Interviewer: Which surface of the target, a DUF1320 domain-containing protein, does this minibinder cover?

Designer: It covers the target's N-terminal stretch, parts of two helices and neighbouring loops. The structures and every effect on binding here are computed, not measured.

Interviewer: The target's sequence is: MNIHYITLLNLSERPGLVELSQLVAQDGEMPVDANLLEVIINGGDVSSWLPDDVINANRAISRINESIADAEAEINGFLRQRGHRLPLVKVPRLLADWARIIVRYKLHRNRVSDEKSDPIVRDYKQVLGFLKLVADGKYSLGIDDALSVAGGVPQQTGPVRIFDMNTLRDFGR

The starting binder, our first template, has two helices and reads: SKEKERILKEMEELKKDHAEDLAEFKRKMSDPDASEMERRRAILKFKEQTKQFIDAMKYLKKELAQ

Predicted structure:
């Protein structure tokens, strides 16, 4: 099952392969040539490139794909908390945009940066805020989300008290 | 019942979305100003969309059979 919120091809369009190549580079690594990344992603012929450059480009692609998987897992954690049925068979565009922001952040966090002035960090924190609202049921991603039937097991209630909070004892969420 | 109706509605929505993706793909392939790289990218994008559509439909068909 390969239902994704964001793909490498989507990221190659925005933010683009030059930015991706720079973000994915690790300590002591030269960034992979964005033209080589483009050839590989488009299924083109790499025989005119040095084999070591192709190996390094494929490693960069693997790191990007790992960051996509991590971003999607993070999003899915909030969706499960809300009770959304997963996988989402229809991905809202807003969710794809959030996944893009998270991936850029996950690639970026391998660098030293000033978090207060860094727009990548700021955008990530904003998306986390929205995902928390989704998890709390305070923000909707779309009309046709199917919520799972949470808790087929009835909740046990303790003794009722006169207090509003104690009229129904909510324990263990 | 109502669960099966929900699944059938989702399947119809996916078919509609995929038809829109096909129409956009056809527009891009018919664009006389598109570069060879833009055409190749459109082909790959539509392949990705189609694979995801097929995978989503397989999942929903499995749910429908339960």
């Amino acid at each position: 099952m390969n239902i994704h919120y964001i793909t490498l091809l989507n990221l190659s369009e925005r933010p683009g392969l030059v930015e991706l190549s720079q973000l994915v580079a690790q300590d002591g690594e030269m960034p992979v040539d964005a033209n080589l990344l483009e050839v590989i992603i488009n299924g083109g012929d790499v025989s005119s490139w040095l084999p070591d450059d192709v190996i390094n480009a494929n490693r960069a692609i693997s790191r990007i794909n790992e960051s996509i998987a991590d971003a999607e897992a993070e999003i899915n954690g909030f969706l499960r908390q809300r009770g959304h049925r997963l996988p989402l068979v229809k991905v809202p565009r807003l969710l794809a945009d959030w996944a893009r922001i998270i991936v850029r952040y996950k690639l970026h966090r391998n660098r030293v940066s000033d978090e207060k002035s860094d727009p990548i960090v700021r955008d990530y924190k904003q998306v986390l805020g929205f995902l928390k609202l989704v998890a709390d049921g305070k923000y909707s991603l779309g009309i046709d989300d199917a919520l799972s039937v949470a808790g087929g097991v009835p909740q046990q209630t303790g003794p009722v008290r006169i207090f509003d909070m104690n009229t129904l004892r909510d324990f263990g969420r | 019942s109502k669960e099966k109706e929900r699944i059938l509605k989702e399947m119809e929505e996916l078919k509609k979305d995929h038809a829109e993706d096909l129409a956009e793909f056809k527009r891009k392939m018919s664009d006389p100003d598109a570069s060879e790289m833009e055409r190749r990218r459109a082909i790959l994008k539509f392949k990705e969309q189609t694979k995801q559509f097929i995978d989503a439909m397989k999942y929903l068909k499995k749910e429908l059979a339960q």

Is binding tighter or looser after Glu10Leu?

Designer: Tighter, by prediction, so this becomes the template. In the binder's first helix, glutamate grazes the target's Val89 and Ala146, whereas leucine grazes Val89 and Lys90. Such faint contacts explain little, though an uncharged side chain may suit the valine better.

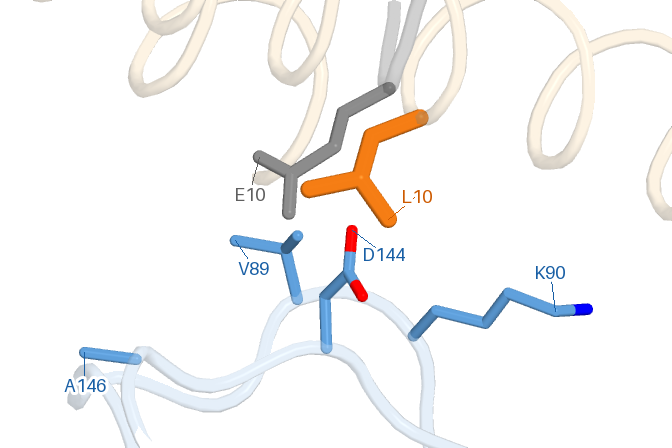
Glu10Leu near the target's Val89, Lys90 and Ala146, with the old side chain gray, the new one orange and target residues blue. Each close-up shows one of several predicted models, with close polar atoms joined by dashes; some don't hold up in repeat predictions, and the text doesn't count them.

Interviewer: How does Leu10Phe/Glu48Arg affect recognition of the target?

Designer: Predicted recognition suffers badly, and no reliable pose emerges. In the template, Glu48 on the second helix hydrogen-bonds to the target's Thr7 and rests against Thr7 and Leu9. A long, positive arginine may not fit there, but the bulkier Phe10 could also be responsible.

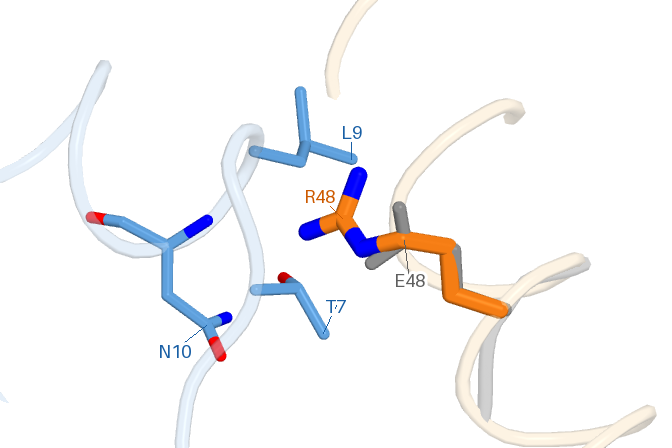
Glu48Arg laid onto the template's pose, by the target's Thr7, Leu9 and Asn10.

Interviewer: How should Arg41His rank against the template?

Designer: Above it in predicted binding, and it is carried forward. Arginine, on the second helix, forms a salt bridge with the target's Glu38, hydrogen-bonds to Ser12 and touches Glu13. Histidine instead nestles against Leu9, Glu13 and Asn42, hydrogen-bonding to the latter two. A compact polar ring seems to suit this spot.

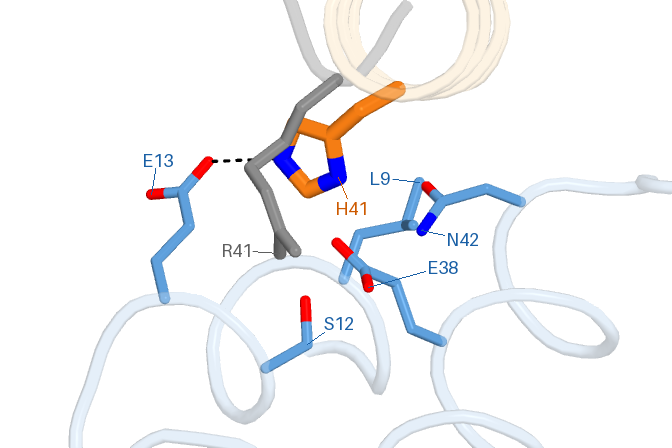
Arg41His among the target's Leu9, Ser12, Glu13, Glu38 and Asn42.

Interviewer: Would Lys51Ala/Tyr59Ile lose grip on the target?

Designer: No, its grip is predicted to tighten, and both edits join the template. Alanine touches the target's Asn2, where lysine has no lasting contact. Isoleucine keeps tyrosine's hydrophobic contacts with Pro87 and Val89 but gives up Met1. The binder's Asp55 gains hydrogen bonds to Asn2, while its Leu10 loses touch with the target and its Gln52 loses a hydrogen bond to the target's His4 backbone. Smaller side chains may let the helix settle differently, but neither edit can be credited alone.

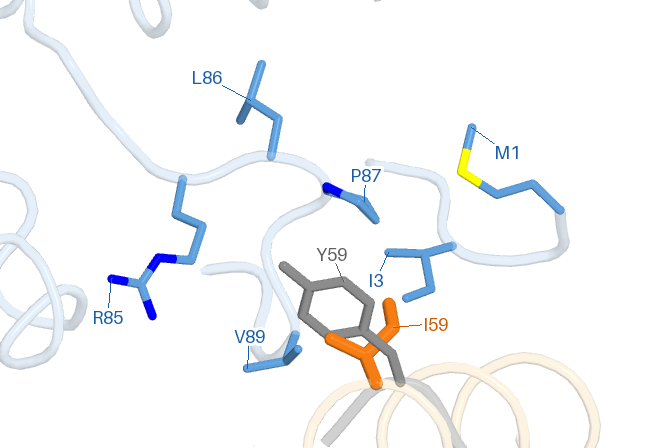
Tyr59Ile beside the target's Met1, Pro87 and Val89.

Interviewer: Is Lys9Arg/Ala56Gly a tighter or looser binder than the template?

Designer: Neither; predicted affinity is about equal, so the template stays. Binder position 9 has no regular partner either way. Ala56 leans on the target's Val89, while glycine only brushes Ile3 and Val89. The binder's Leu14 picks up Val89, perhaps compensating.

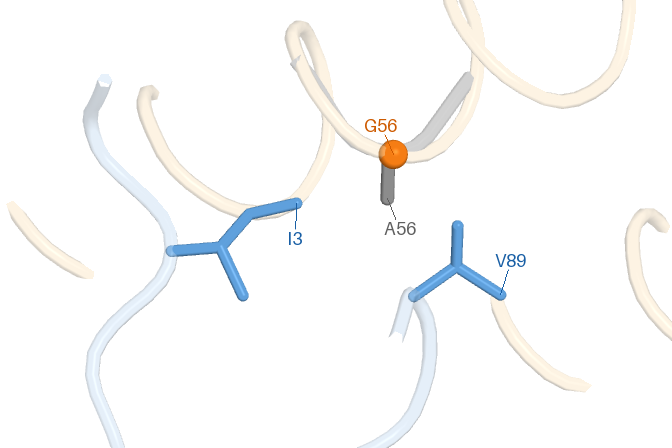
Ala56Gly near the target's Ile3 and Val89.

Interviewer: Would you expect Asp17Asn/Gln52Phe to destabilise the complex?

Designer: Yes, severely, with no dependable pose predicted. The binder's Asp17 forms a salt bridge with the target's Lys90, which neutral asparagine cannot. Gln52 lies against the target's Ile3, where a rigid ring might not fit. This step cannot separate the two.

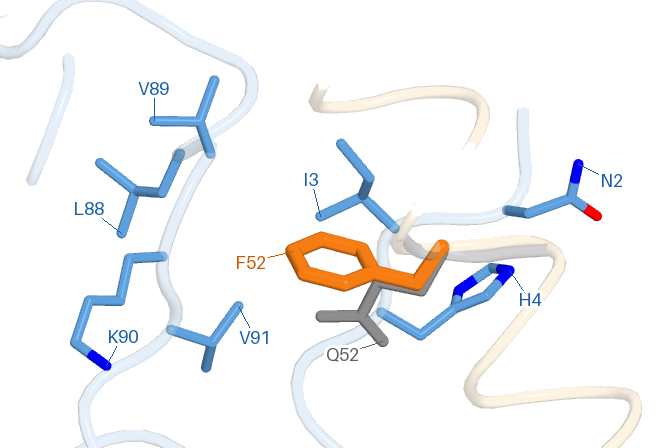
Gln52Phe laid onto the template's pose, near the target's Asn2, Ile3, His4 and Val89.

Interviewer: Tighter or looser binding after His41Arg?

Designer: Looser, in the prediction. Arginine regains the salt bridge with the target's Glu38 and still hydrogen-bonds to Asn42, but loses histidine's contacts with Leu9 and Glu13. Close fit again appears to outweigh the charge pair, and histidine stays.

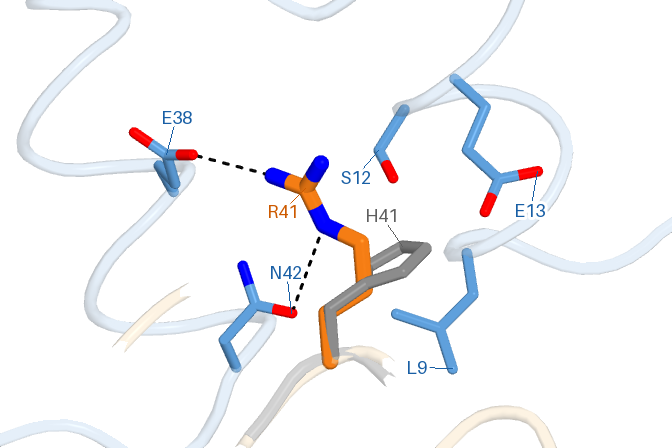
His41Arg among the target's Leu9, Glu13, Glu38 and Asn42.

Interviewer: What does Glu63Ile do to recognition?

Designer: Predicted recognition suffers greatly, leaving no trustworthy pose. Glu63, near the end of the second helix, forms a salt bridge with the target's Arg85. Isoleucine offers that charge no partner, which suggests the pair anchors this end of the binder.

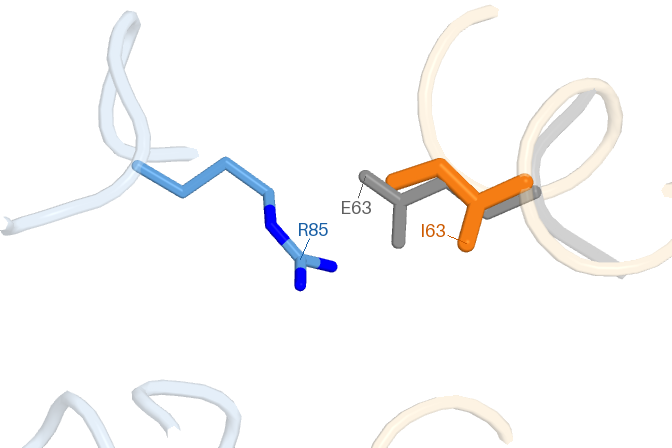
Glu63Ile laid onto the template's pose, beside the target's Arg85.

Interviewer: Where does Lys45Glu/Leu60Phe rank?

Designer: Far below the template in predicted binding. The binder's Lys45 forms a salt bridge with the target's Glu13, and glutamate puts two negative charges together instead. Phe60 touches the target's Val89 as leucine does, but the binder's Ala56 loses Val89 and its Ile59 loses Pro87. Repulsion is a plausible cause, though the larger ring may contribute.

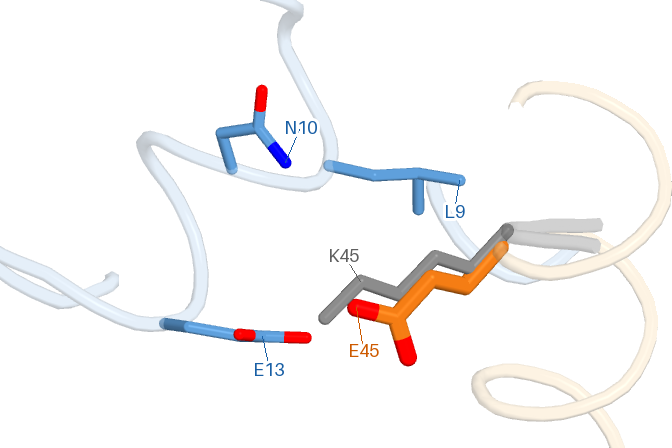
Lys45Glu by the target's Leu9, Asn10 and Glu13.

Interviewer: Would Gln52Phe on its own lose grip?

Designer: Yes, its predicted grip loosens drastically, with no credible pose. This edit is therefore enough to account for the earlier result with Asp17Asn. The target's Ile3 is hydrophobic, but the space beside it apparently suits a slender, flexible, polar glutamine better than an aromatic ring.

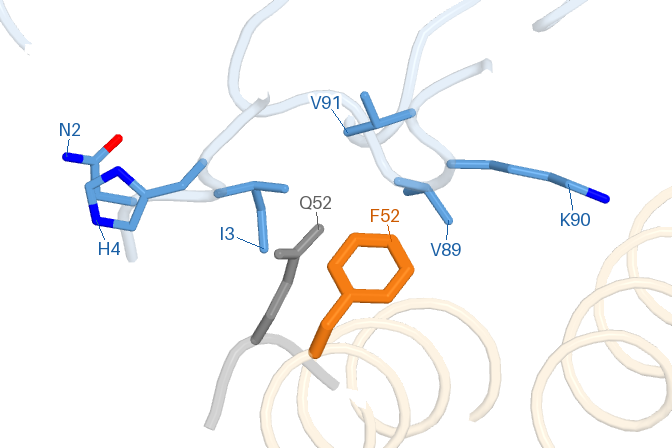
Gln52Phe near the target's Ile3, His4 and Val89.

Interviewer: Relative to the template, is Met37Ser tighter or looser?

Designer: Neither; predicted affinity roughly matches, and the edit is not kept. Methionine, early in the second helix, spreads over the target's Glu38, Val39 and Asn42. Serine trades that for a hydrogen bond to Glu38, seemingly an even exchange.

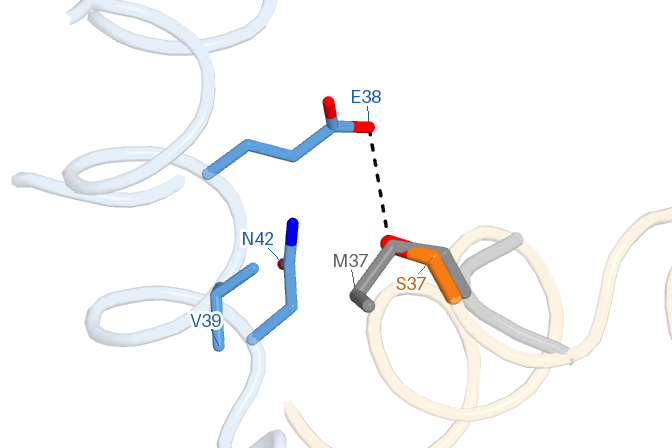
Met37Ser by the target's Glu38, Val39 and Asn42.

Interviewer: Would you expect Ala51Gln to destabilise the complex?

Designer: No, predicted stability hardly changes, and alanine stays. Glutamine loses alanine's contact with the target's Asn2, and the binder's Asp55 loses a hydrogen bond to that residue. The binder's Gln52 regains its bond to the target's His4 backbone, which may offset this.

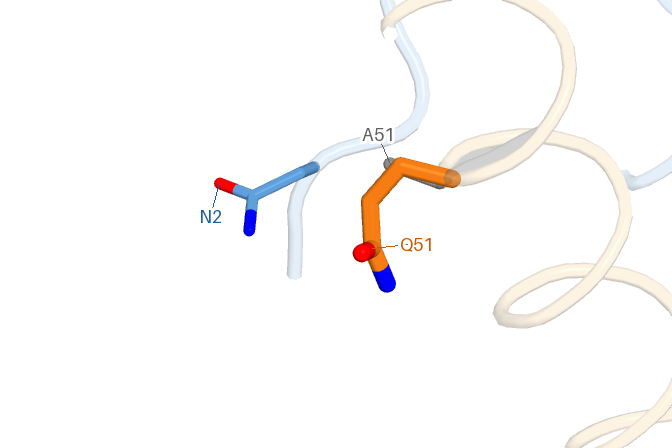
Ala51Gln beside the target's Asn2.

Interviewer: Tighter or looser after Met37Thr?

Designer: Neither, really, as modelled, so methionine remains. Threonine still touches the target's Glu38 and Asn42 but not Val39. Taken with serine, this suggests the position needs no long hydrophobic side chain.

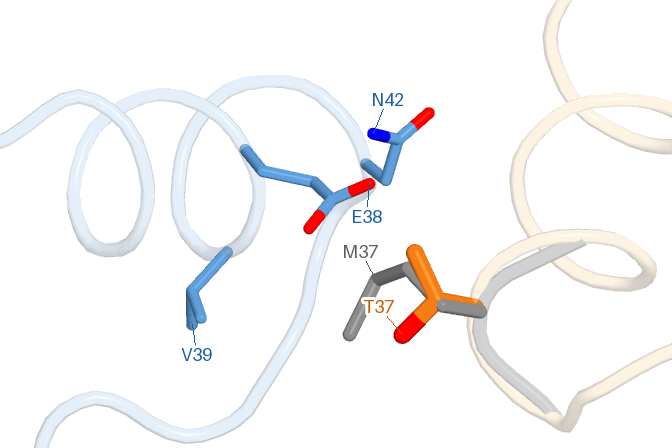
Met37Thr by the target's Glu38, Val39 and Asn42.

Interviewer: How does Leu14Ala/Ala56Ile affect recognition?

Designer: Predicted recognition looks essentially the same, and the template stands. Shortening Leu14 removes its contact with the target's Lys90, while Ile56 keeps Val89 and adds Ile3. The effects may cancel, or both may be small.

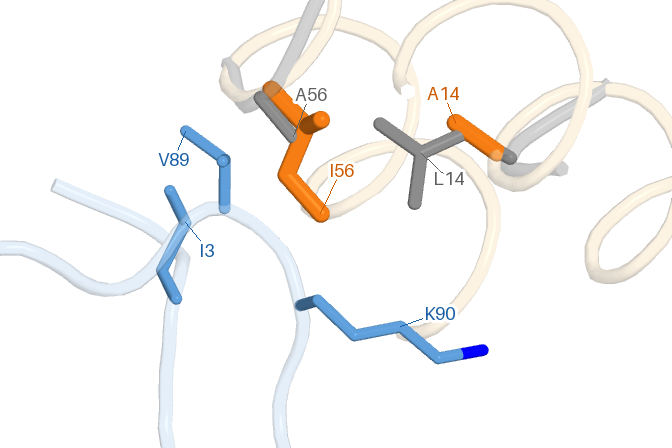
Ala56Ile and Leu14Ala near the target's Ile3, Val89 and Lys90.

Interviewer: How should Ala51Asp be ranked?

Designer: Level with the template in predicted binding, so it is not adopted. Aspartate touches the target's Asn2 just as alanine does, and the added charge seems to matter little beside this neutral residue.

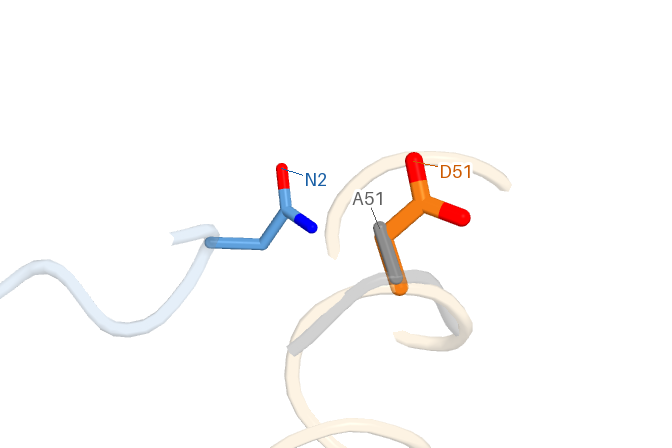
Ala51Asp beside the target's Asn2.

Interviewer: Would Arg6Lys/Asp17Asn lose grip?

Designer: Yes, the predicted grip weakens sharply, and no convincing pose remains. The binder's Arg6 touches the target's Ala146 and sits near the similarly charged Arg85. Lysine keeps that charge, so the loss of Asp17's salt bridge to the target's Lys90 is the likelier cause. That remains an inference, because Asp17Asn never appears alone.

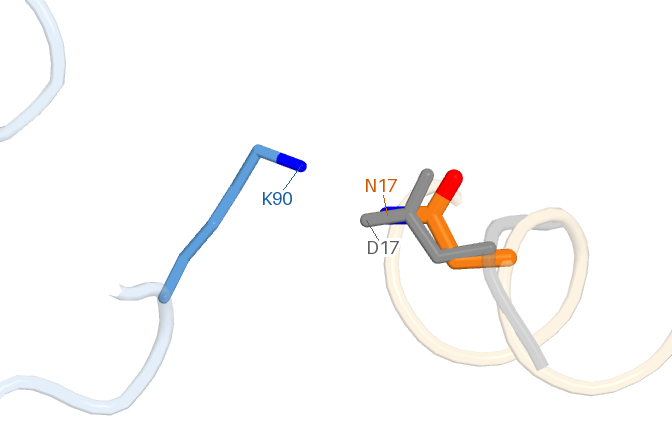
Asp17Asn laid onto the template's pose, beside the target's Lys90.

Interviewer: Which design comes out best overall?

Designer: The one carrying Glu10Leu/Arg41His/Lys51Ala/Tyr59Ile. It is predicted to bind far better than the starting design, with a confidently modelled interface. Its sequence is: SKEKERILKLMEELKKDHAEDLAEFKRKMSDPDASEMERRHAILKFKEQTAQFIDAMKILKKELAQ

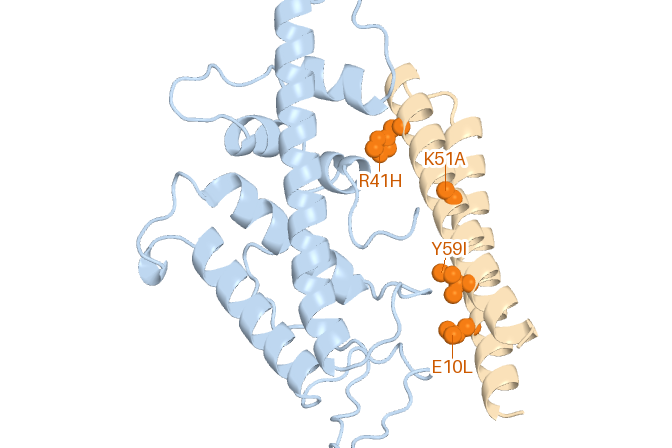
The whole final complex, with the target pale blue, the binder pale orange and side chains that differ from the start as orange spheres.

Interviewer: What does this target want from a binder?

Designer: The predictions favor complementary charges and a close fit, mostly along the binder's second helix. The clearest cases are an acid at binder position 63 facing the target's Arg85, histidine rather than arginine at 41 against Leu9, Glu13 and Asn42, and glutamine rather than phenylalanine at 52 beside Ile3. Paired edits suggest, less firmly, keeping the binder's Asp17 for the target's Lys90, Lys45 for Glu13, and Glu48 for Thr7.

The best design also covers the target's Pro87 and Val89 with aliphatic side chains at binder positions 59 and 60, bonds to its Asn2 through Asp55, and benefits from leucine over glutamate at 10. Binder positions 37 and 51 tolerate several side chains, and 56 appears to as well. The predictions argue against removing the charge pairs at 63 and probably 17, placing an acid opposite the target's Glu13, or putting a bulky ring at 52.